The target is a DUF306 domain-containing protein from Rhodobacterales.

Target sequence: MIRAAALTLLASIPACQADETVARYGAADRLWELQTLNGSALPGPTTLEFQPGGPVSGQAPCNSFSATNTVPYPWFQLSPILATRTACADLDAETAYLDALARMTQSEVREGTLFLRNDDGDEMVFTTSD

Starting antibody Fv, with its heavy chain (HC) and light chain (LC) each numbered sequentially: VH: EVQLVESGGGLIQPGGSLRLSCSASEFTLSDYAMTWVRQAPGKGLEWVSIIFPSGRTNYADSVKGRFSISRDDSRNTLYLQMNSLRAEDTAVYYCARHSRGEFGFRRINAMDIWGQGTMVTVSS VL: QSALTQPPSASGSPGQSVTISCTGTRSDVGNLNSVSWYQQHPGKAPKLIISEDSKRPSGVPARFSGSKSGNRASLTVSGLQTEDEADYYCSSFDNFLSRAVFGTGTKVTVL

A model of the two together, with the target as the first chain:
Amino acid sequence: MIRAAALTLLASIPACQADETVARYGAADRLWELQTLNGSALPGPTTLEFQPGGPVSGQAPCNSFSATNTVPYPWFQLSPILATRTACADLDAETAYLDALARMTQSEVREGTLFLRNDDGDEMVFTTSD
Amino acid sequence: EVQLVESGGGLIQPGGSLRLSCSASEFTLSDYAMTWVRQAPGKGLEWVSIIFPSGRTNYADSVKGRFSISRDDSRNTLYLQMNSLRAEDTAVYYCARHSRGEFGFRRINAMDIWGQGTMVTVSS
Amino acid sequence: QSALTQPPSASGSPGQSVTISCTGTRSDVGNLNSVSWYQQHPGKAPKLIISEDSKRPSGVPARFSGSKSGNRASLTVSGLQTEDEADYYCSSFDNFLSRAVFGTGTKVTVL
Repeated sequence: MIRAAALTLLASIPACQADETVARYGAADRLWELQTLNGSALPGPTTLEFQPGGPVSGQAPCNSFSATNTVPYPWFQLSPILATRTACADLDAETAYLDALARMTQSEVREGTLFLRNDDGDEMVFTTSD
Repeated sequence: EVQLVESGGGLIQPGGSLRLSCSASEFTLSDYAMTWVRQAPGKGLEWVSIIFPSGRTNYADSVKGRFSISRDDSRNTLYLQMNSLRAEDTAVYYCARHSRGEFGFRRINAMDIWGQGTMVTVSS
Repeated sequence: QSALTQPPSASGSPGQSVTISCTGTRSDVGNLNSVSWYQQHPGKAPKLIISEDSKRPSGVPARFSGSKSGNRASLTVSGLQTEDEADYYCSSFDNFLSRAVFGTGTKVTVL
């Protein structure tokens, strides 16, 4: 008498149908590096990463940070940014970077380039080398 | 024609207040970033303040806390409220419009339309 | 005072060329981005002559040209004419402070 054990398969399928964020439209699984904020470079690091379902994280000049973006592409809206609290020589650049991110309302992914924009005409341009 | 006209300048004593106006013709003020620039007699241009389409503002350190930029969209008019005036605030004040890119969503830093200016003299 | 540095004066005879420099402060190269140039005749408002480093607005003569490399921008006025006698200002946007910055100004004299 052999007892068949029913093995319950754990479905690790992400909720892809609920994820209409920029992550699903080309931004996920890439390290985005800021090239320009309103046409100017900032001292680095100035990175941005997206995970499916809304998690957003990165490295600013002094601190790492996290937020969420759950609005559908091509829109963009971060939750309040949570950052570590290290002061460094580039804190003014970090403030400019994080404040700009918090003001962005639109996104566009075009091959290896990410654009963030708002109605004030601000623009952040990121690239990735994948 | 696309035009900016400043008014409200004059002679005022130190510590006094004055409000400048800038009327826009043939474009919607709230679609553009708008800036006040001043020029003291015989001196160069100095940026004073900016207001963005969203209503967000910024100021030069020399005027922060004393000056306030605003606009009235129903009158298509930009304002500069100047309080606690000092002799070093004596200047011609210009309003200027920042241009937008050809597709209309990108701010360009260049100021493409200027008014003729209004003179503010702060003297005892 | 974090103004952009310009020579106080420049001069040339009619038909010659004059080049005006515009240099950021000792801070990094981020002081110069979308550079614009303005012409101001005595008693008049400034007039935009160069946008986005090298673009001429409609109605600006082709003898005005702009360029930028690193922390230095230049305005060249070729084929100098008497009406080019004016003050010239560069401007850039300070991305840390989100504000415009003007150069110290250059008086161009036509001899």

All structures are computer models, and the effects on binding are predicted from their interfaces rather than measured.

## Round 1: HC Arg107 and Asn109

Changing HC arginine 107 to tyrosine and HC asparagine 109 to aspartate gives a binder predicted to bind far more weakly than the reference, initially the starting design. In CDR-H3, Arg107 forms a salt bridge with target Asp122 and hydrogen bonds with the backbone of Asp120 and Gly121, while Asn109 makes no lasting contact. The variant cannot be placed reliably. Exchanging positive for negative charge near an acidic surface is a plausible cause.

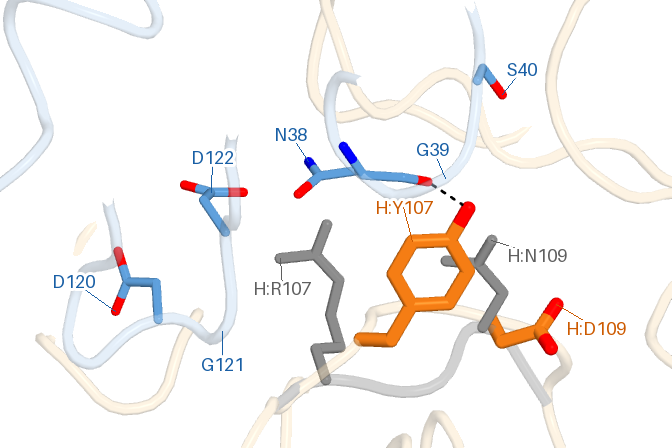
HC arginine 107 to tyrosine and asparagine 109 to aspartate near target Asp120, Gly121 and Asp122, with old side chains gray, new ones orange and target residues blue. Throughout, dashed lines are the polar contacts of just the one model drawn; the text follows the consensus of the predictions, so the two can differ.

## Round 2: HC Arg106 and Arg107

The predicted effect of HC arginine 106 to serine with HC arginine 107 to valine is strongly detrimental. Arg106 only brushes target Gly121 and Glu123, so the loss of the Arg107 salt bridge, which valine cannot form, seems the likelier cause. No dependable pose emerges.

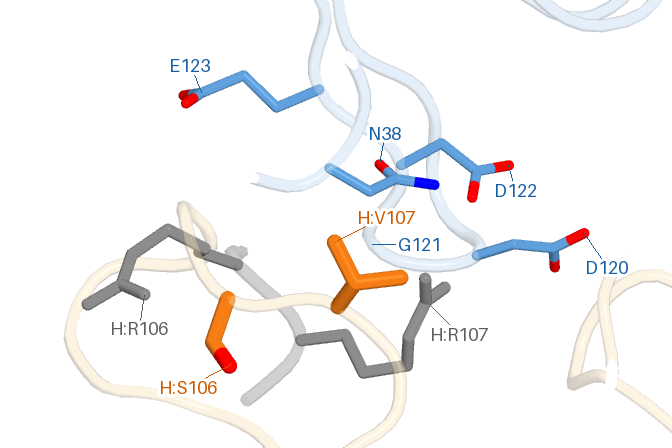
HC arginine 106 to serine and arginine 107 to valine near target Asp120 through Glu123.

## Round 3: LC Gly30 and Asn95

Next to the reference, the variant with LC glycine 30 to leucine and LC asparagine 95 to serine is predicted to bind worse. Asn95, in CDR-L3, rests against target Ser40 and hydrogen bonds to it, whereas Gly30 has no stable contact. The shorter serine may not reach, or leucine may strain CDR-L1, but the pose is too uncertain to tell.

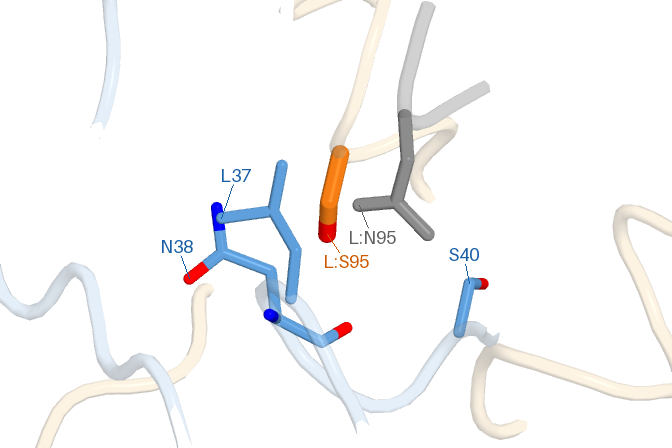
LC asparagine 95 to serine, overlaid on the reference pose near target Leu37, Asn38 and Ser40.

## Round 4: HC Arg56 and LC Asn33

Substituting HC arginine 56 to lysine and LC asparagine 33 to aspartate sharply reduces predicted affinity. Arg56, in CDR-H2, forms salt bridges with target Asp120 and Asp122 while lying against the like-charged Arg103. LC Asn33 hydrogen bonds to target Ser40 and the Asn38 backbone. The variant's placement is unresolved. Lysine keeps the charge but lacks arginine's broad guanidinium group, and aspartate cannot donate a side-chain hydrogen bond, so either edit could be responsible.

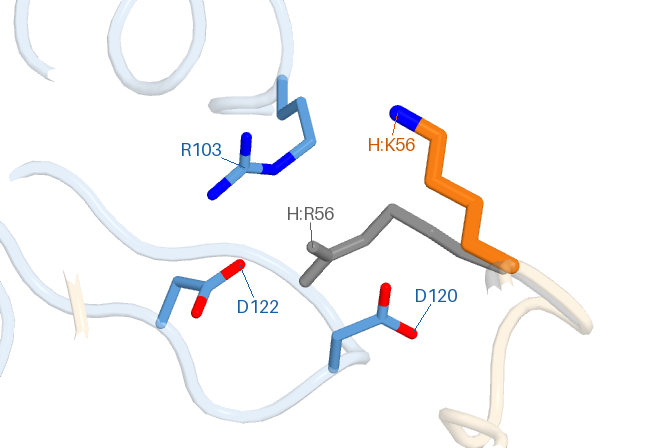
HC arginine 56 to lysine, overlaid on the reference pose near target Arg103, Asp120 and Asp122.

## Round 5: HC Phe52 and LC Gly30

Given HC phenylalanine 52 to leucine and LC glycine 30 to alanine, the model expects greatly diminished binding. The CDR-H2 ring of Phe52 lies against target Asp120, and leucine may offer a poorer supporting surface. With no trustworthy pose, an indirect effect at LC position 30 cannot be excluded.

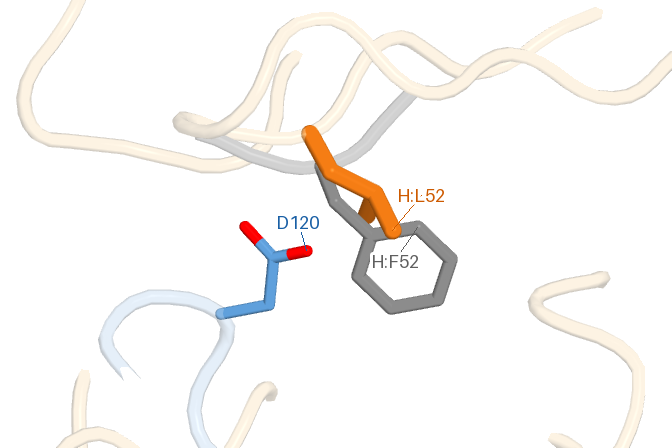
HC phenylalanine 52 to leucine beside target Asp120.

## Round 6: HC Phe105 and LC Asn95

With HC phenylalanine 105 to tryptophan and LC asparagine 95 to glutamine, the binder is predicted to bind more strongly than the reference. Phe105 touches only target Arg117, whereas the larger indole also covers Gly121 and Glu123. Gln95 leaves target Ser40 to lie against Asn38 and Gly121, hydrogen bonding with Asn38, Asp122 and the Asp120 backbone.

The pose shifts as well. HC Arg107 loses its hydrogen bonds to the backbone of target Asp120 and Gly121, while HC Ile108 meets Asp120 and LC Phe96 meets Leu37. Both longer side chains plausibly contribute, and the pair is carried forward in the new reference.

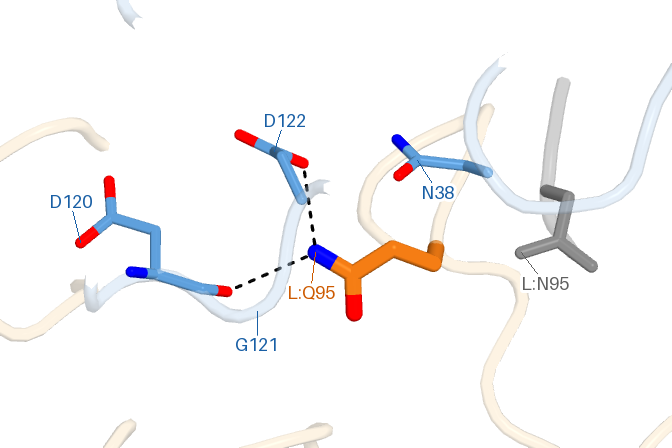
LC asparagine 95 to glutamine near target Asn38, Asp120, Gly121 and Asp122, with the previous binder overlaid on the new pose.

## Round 7: LC Asp94 and Phe96

The computed effect of LC aspartate 94 to asparagine with LC phenylalanine 96 to methionine is favorable. Neither residue at position 94 holds a contact. Phe96 spans target Leu37, Ser40 and Leu42, while Met96 retains only Leu37, and LC Leu32 now settles against target Gly39. The contacts do not clearly explain the gain, although removing a negative charge may suit this acidic site. Both edits join the reference.

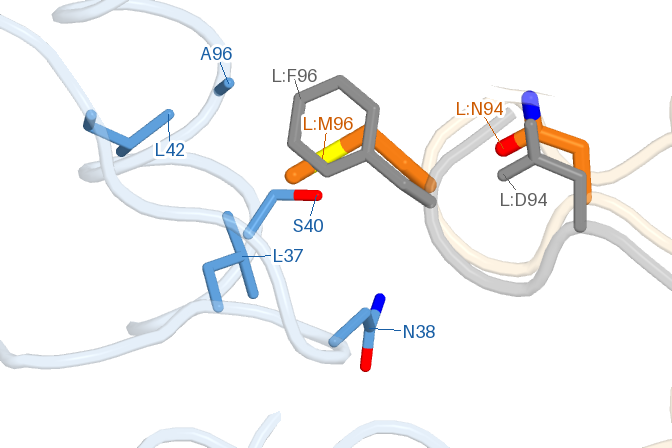
LC aspartate 94 to asparagine and phenylalanine 96 to methionine near target Leu37, Asn38, Ser40 and Leu42.

## Round 8: HC Phe52 and Arg56

Compared with the reference, the variant with HC phenylalanine 52 to leucine and HC arginine 56 to lysine is expected to bind far worse. Both original residues engage target Asp120, and no reliable pose remains without them. Each edit has now fared badly with different partners, suggesting that this site needs more than generic hydrophobicity and charge.

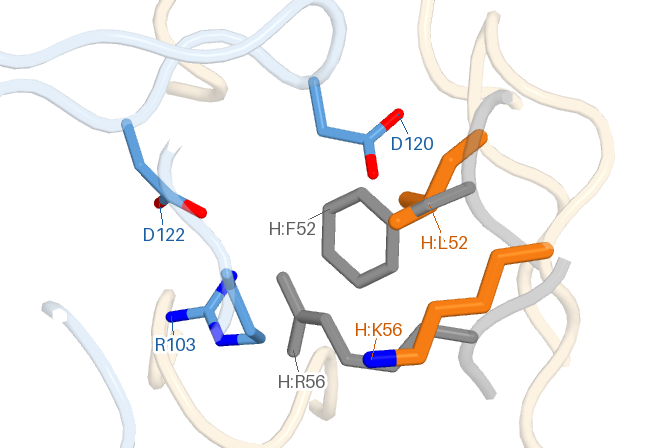
HC phenylalanine 52 to leucine and arginine 56 to lysine near target Arg103, Asp120 and Asp122.

## Round 9: HC Arg106 and Arg107

Substituting HC arginine 106 to tyrosine and HC arginine 107 to tryptophan greatly lowers predicted affinity. In the current reference both arginines only graze target Gly121, with Arg107 also near Asn38 and Gly39. Such light contacts do not explain why the variant has no settled pose. Lost positive charge or crowding by the rings may matter.

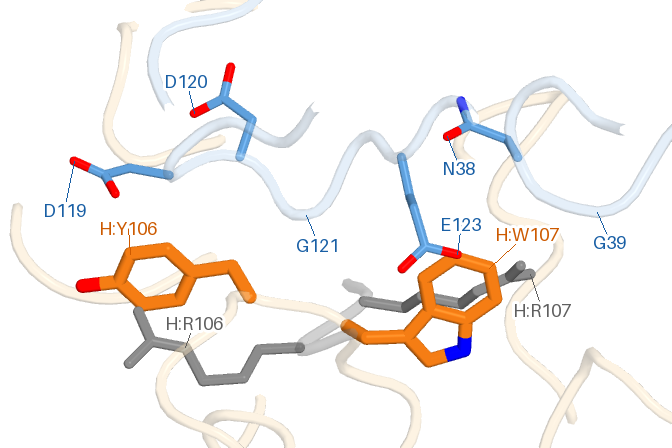
HC arginine 106 to tyrosine and arginine 107 to tryptophan near target Asn38, Gly39, Asp120 and Gly121.

## Round 10: HC Ser54 and Arg56

Given HC serine 54 to glycine and HC arginine 56 to alanine, expected binding is much diminished. Ser54 hydrogen bonds to target Asp120 through both backbone and side chain. Removing its hydroxyl along with the Arg56 salt bridges probably strips that carboxylate of its main partners, and the model finds no convincing placement.

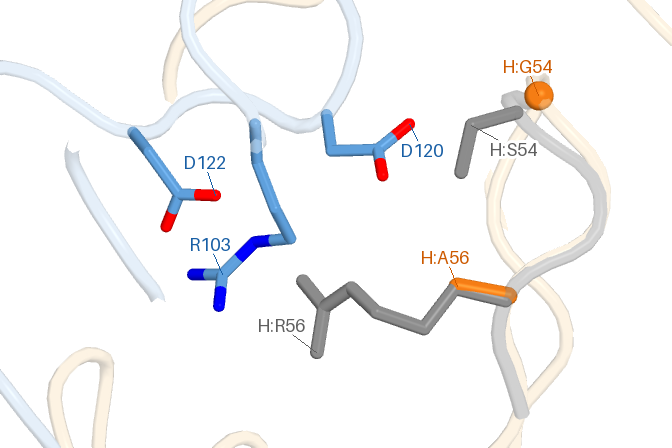
HC serine 54 to glycine and arginine 56 to alanine, overlaid on the reference pose near target Arg103, Asp120 and Asp122.

## Round 11: HC Phe52 and Pro53

Changing HC phenylalanine 52 to tyrosine and HC proline 53 to asparagine yields a binder predicted to bind more weakly than the reference. Tyr52 preserves the ring contact with target Asp120, but Asn53 only skims Asp119 and Asp120, where proline sat firmly against the latter. LC Met96 gains a contact with target Asn38. Losing proline's fit and rigidity may be the cost, though the edits are not separated.

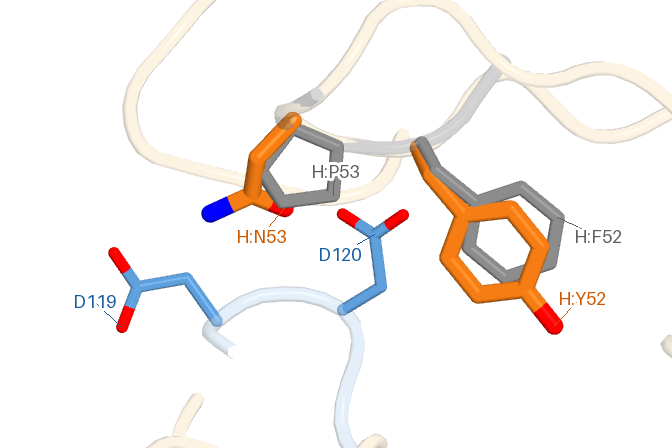
HC phenylalanine 52 to tyrosine and proline 53 to asparagine beside target Asp119 and Asp120.

## Round 12: HC Arg100 and LC Met96

The modelled effect of HC arginine 100 to asparagine with LC methionine 96 to histidine is severely detrimental. Arg100, in CDR-H3, hydrogen bonds to the backbone of target Asp119, and the shorter asparagine loses touch. His96 keeps the contact with target Leu37 and adds a hydrogen bond to its backbone. That bond apparently cannot offset the lost arginine, a more polar neighbor for Leu37, or both.

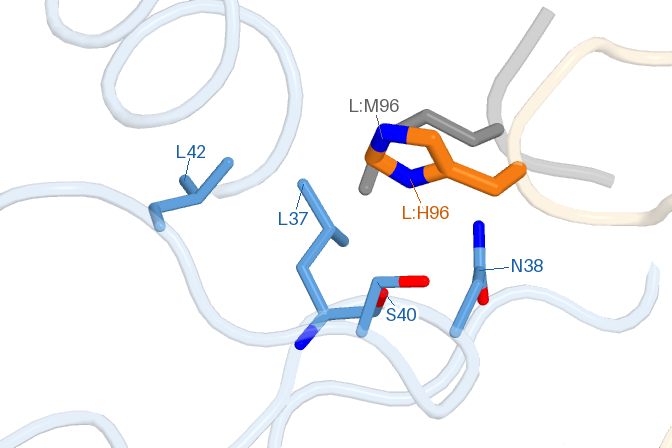
LC methionine 96 to histidine near target Leu37, Asn38, Ser40 and Leu42.

## Round 13: HC Arg106 and Ile108

Next to the reference, the variant with HC arginine 106 to serine and HC isoleucine 108 to valine is predicted to bind better. Ser106, like the arginine, only brushes target Gly121, and Val108 lightly touches Asp120 and Gly121 where isoleucine pressed against Asp120. The contacts offer no clear reason, though smaller side chains might ease the fit of CDR-H3. Tolerance of Ser106 here points toward Val107 as the problem in round 2, albeit in a different background. Both edits are retained.

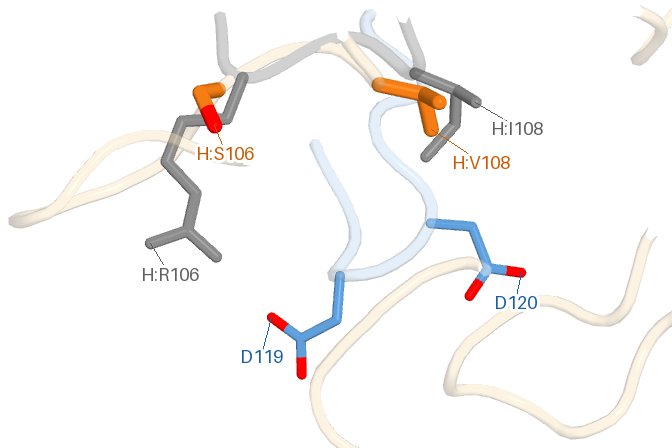
HC arginine 106 to serine and isoleucine 108 to valine near target Asp119 and Asp120.

## Round 14: HC Arg56 and LC Gln95

Substituting HC arginine 56 to serine and LC glutamine 95 to lysine markedly reduces predicted affinity. Serine cannot reproduce the Arg56 salt bridges, and lysine lacks the amide with which Gln95 engages the target around Asp120 and Asp122. The pose becomes uncertain, probably because both chains lose partners for the same acidic patch.

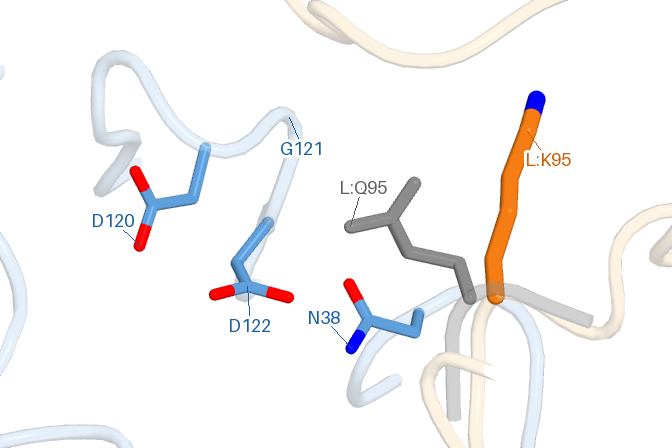
LC glutamine 95 to lysine, overlaid on the reference pose near target Asn38, Asp120, Gly121 and Asp122.

## What the target wants from a binder

The best design is the reference from round 13, which combines HC Trp105, Ser106 and Val108 with LC Asn94, Gln95 and Met96. It has a confidently modelled interface and is predicted to bind far better than the start.

Final sequences: VH: EVQLVESGGGLIQPGGSLRLSCSASEFTLSDYAMTWVRQAPGKGLEWVSIIFPSGRTNYADSVKGRFSISRDDSRNTLYLQMNSLRAEDTAVYYCARHSRGEFGWSRVNAMDIWGQGTMVTVSS VL: QSALTQPPSASGSPGQSVTISCTGTRSDVGNLNSVSWYQQHPGKAPKLIISEDSKRPSGVPARFSGSKSGNRASLTVSGLQTEDEADYYCSSFNQMLSRAVFGTGTKVTVL

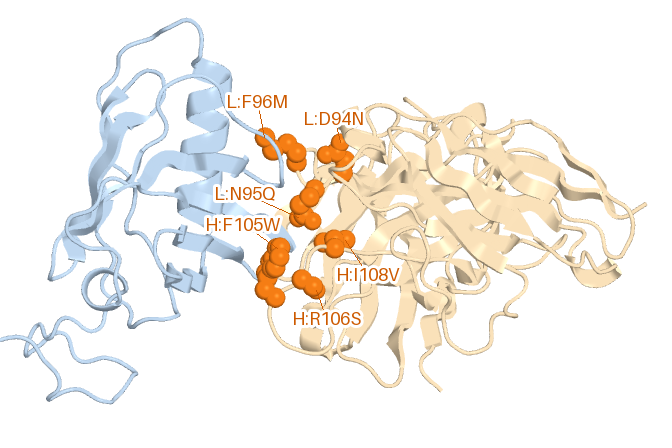
The final complex, with the target pale blue, the binder pale orange and side chains that differ from the start as orange spheres.

The predictions favor a binder built around target Asp120 and Asp122. CDR-H2 supplies ring surfaces at HC Phe52 and Pro53, a hydroxyl at Ser54 and a guanidinium at Arg56, while LC Gln95 adds a long, neutral amide. A large aromatic suits HC position 105, where tryptophan covers target Arg117 and Gly121 through Glu123 and hydrogen bonds to the backbone of Asn118 and Asp122. Nearby, HC Arg107 hydrogen bonds to the target Asn38 backbone, and the nonpolar LC Leu32 and Met96 meet target Gly39 and Leu37.

Smaller residues at HC 106 and 108 and a neutral one at LC 94 are favored in the combinations tried. The predictions argue against replacing HC Arg56 (even with lysine), Arg107 or Arg100, disturbing the Phe52 to Ser54 stretch, or adding aspartates near this acidic site. Because every edit came in a pair, these preferences for individual positions remain inferences.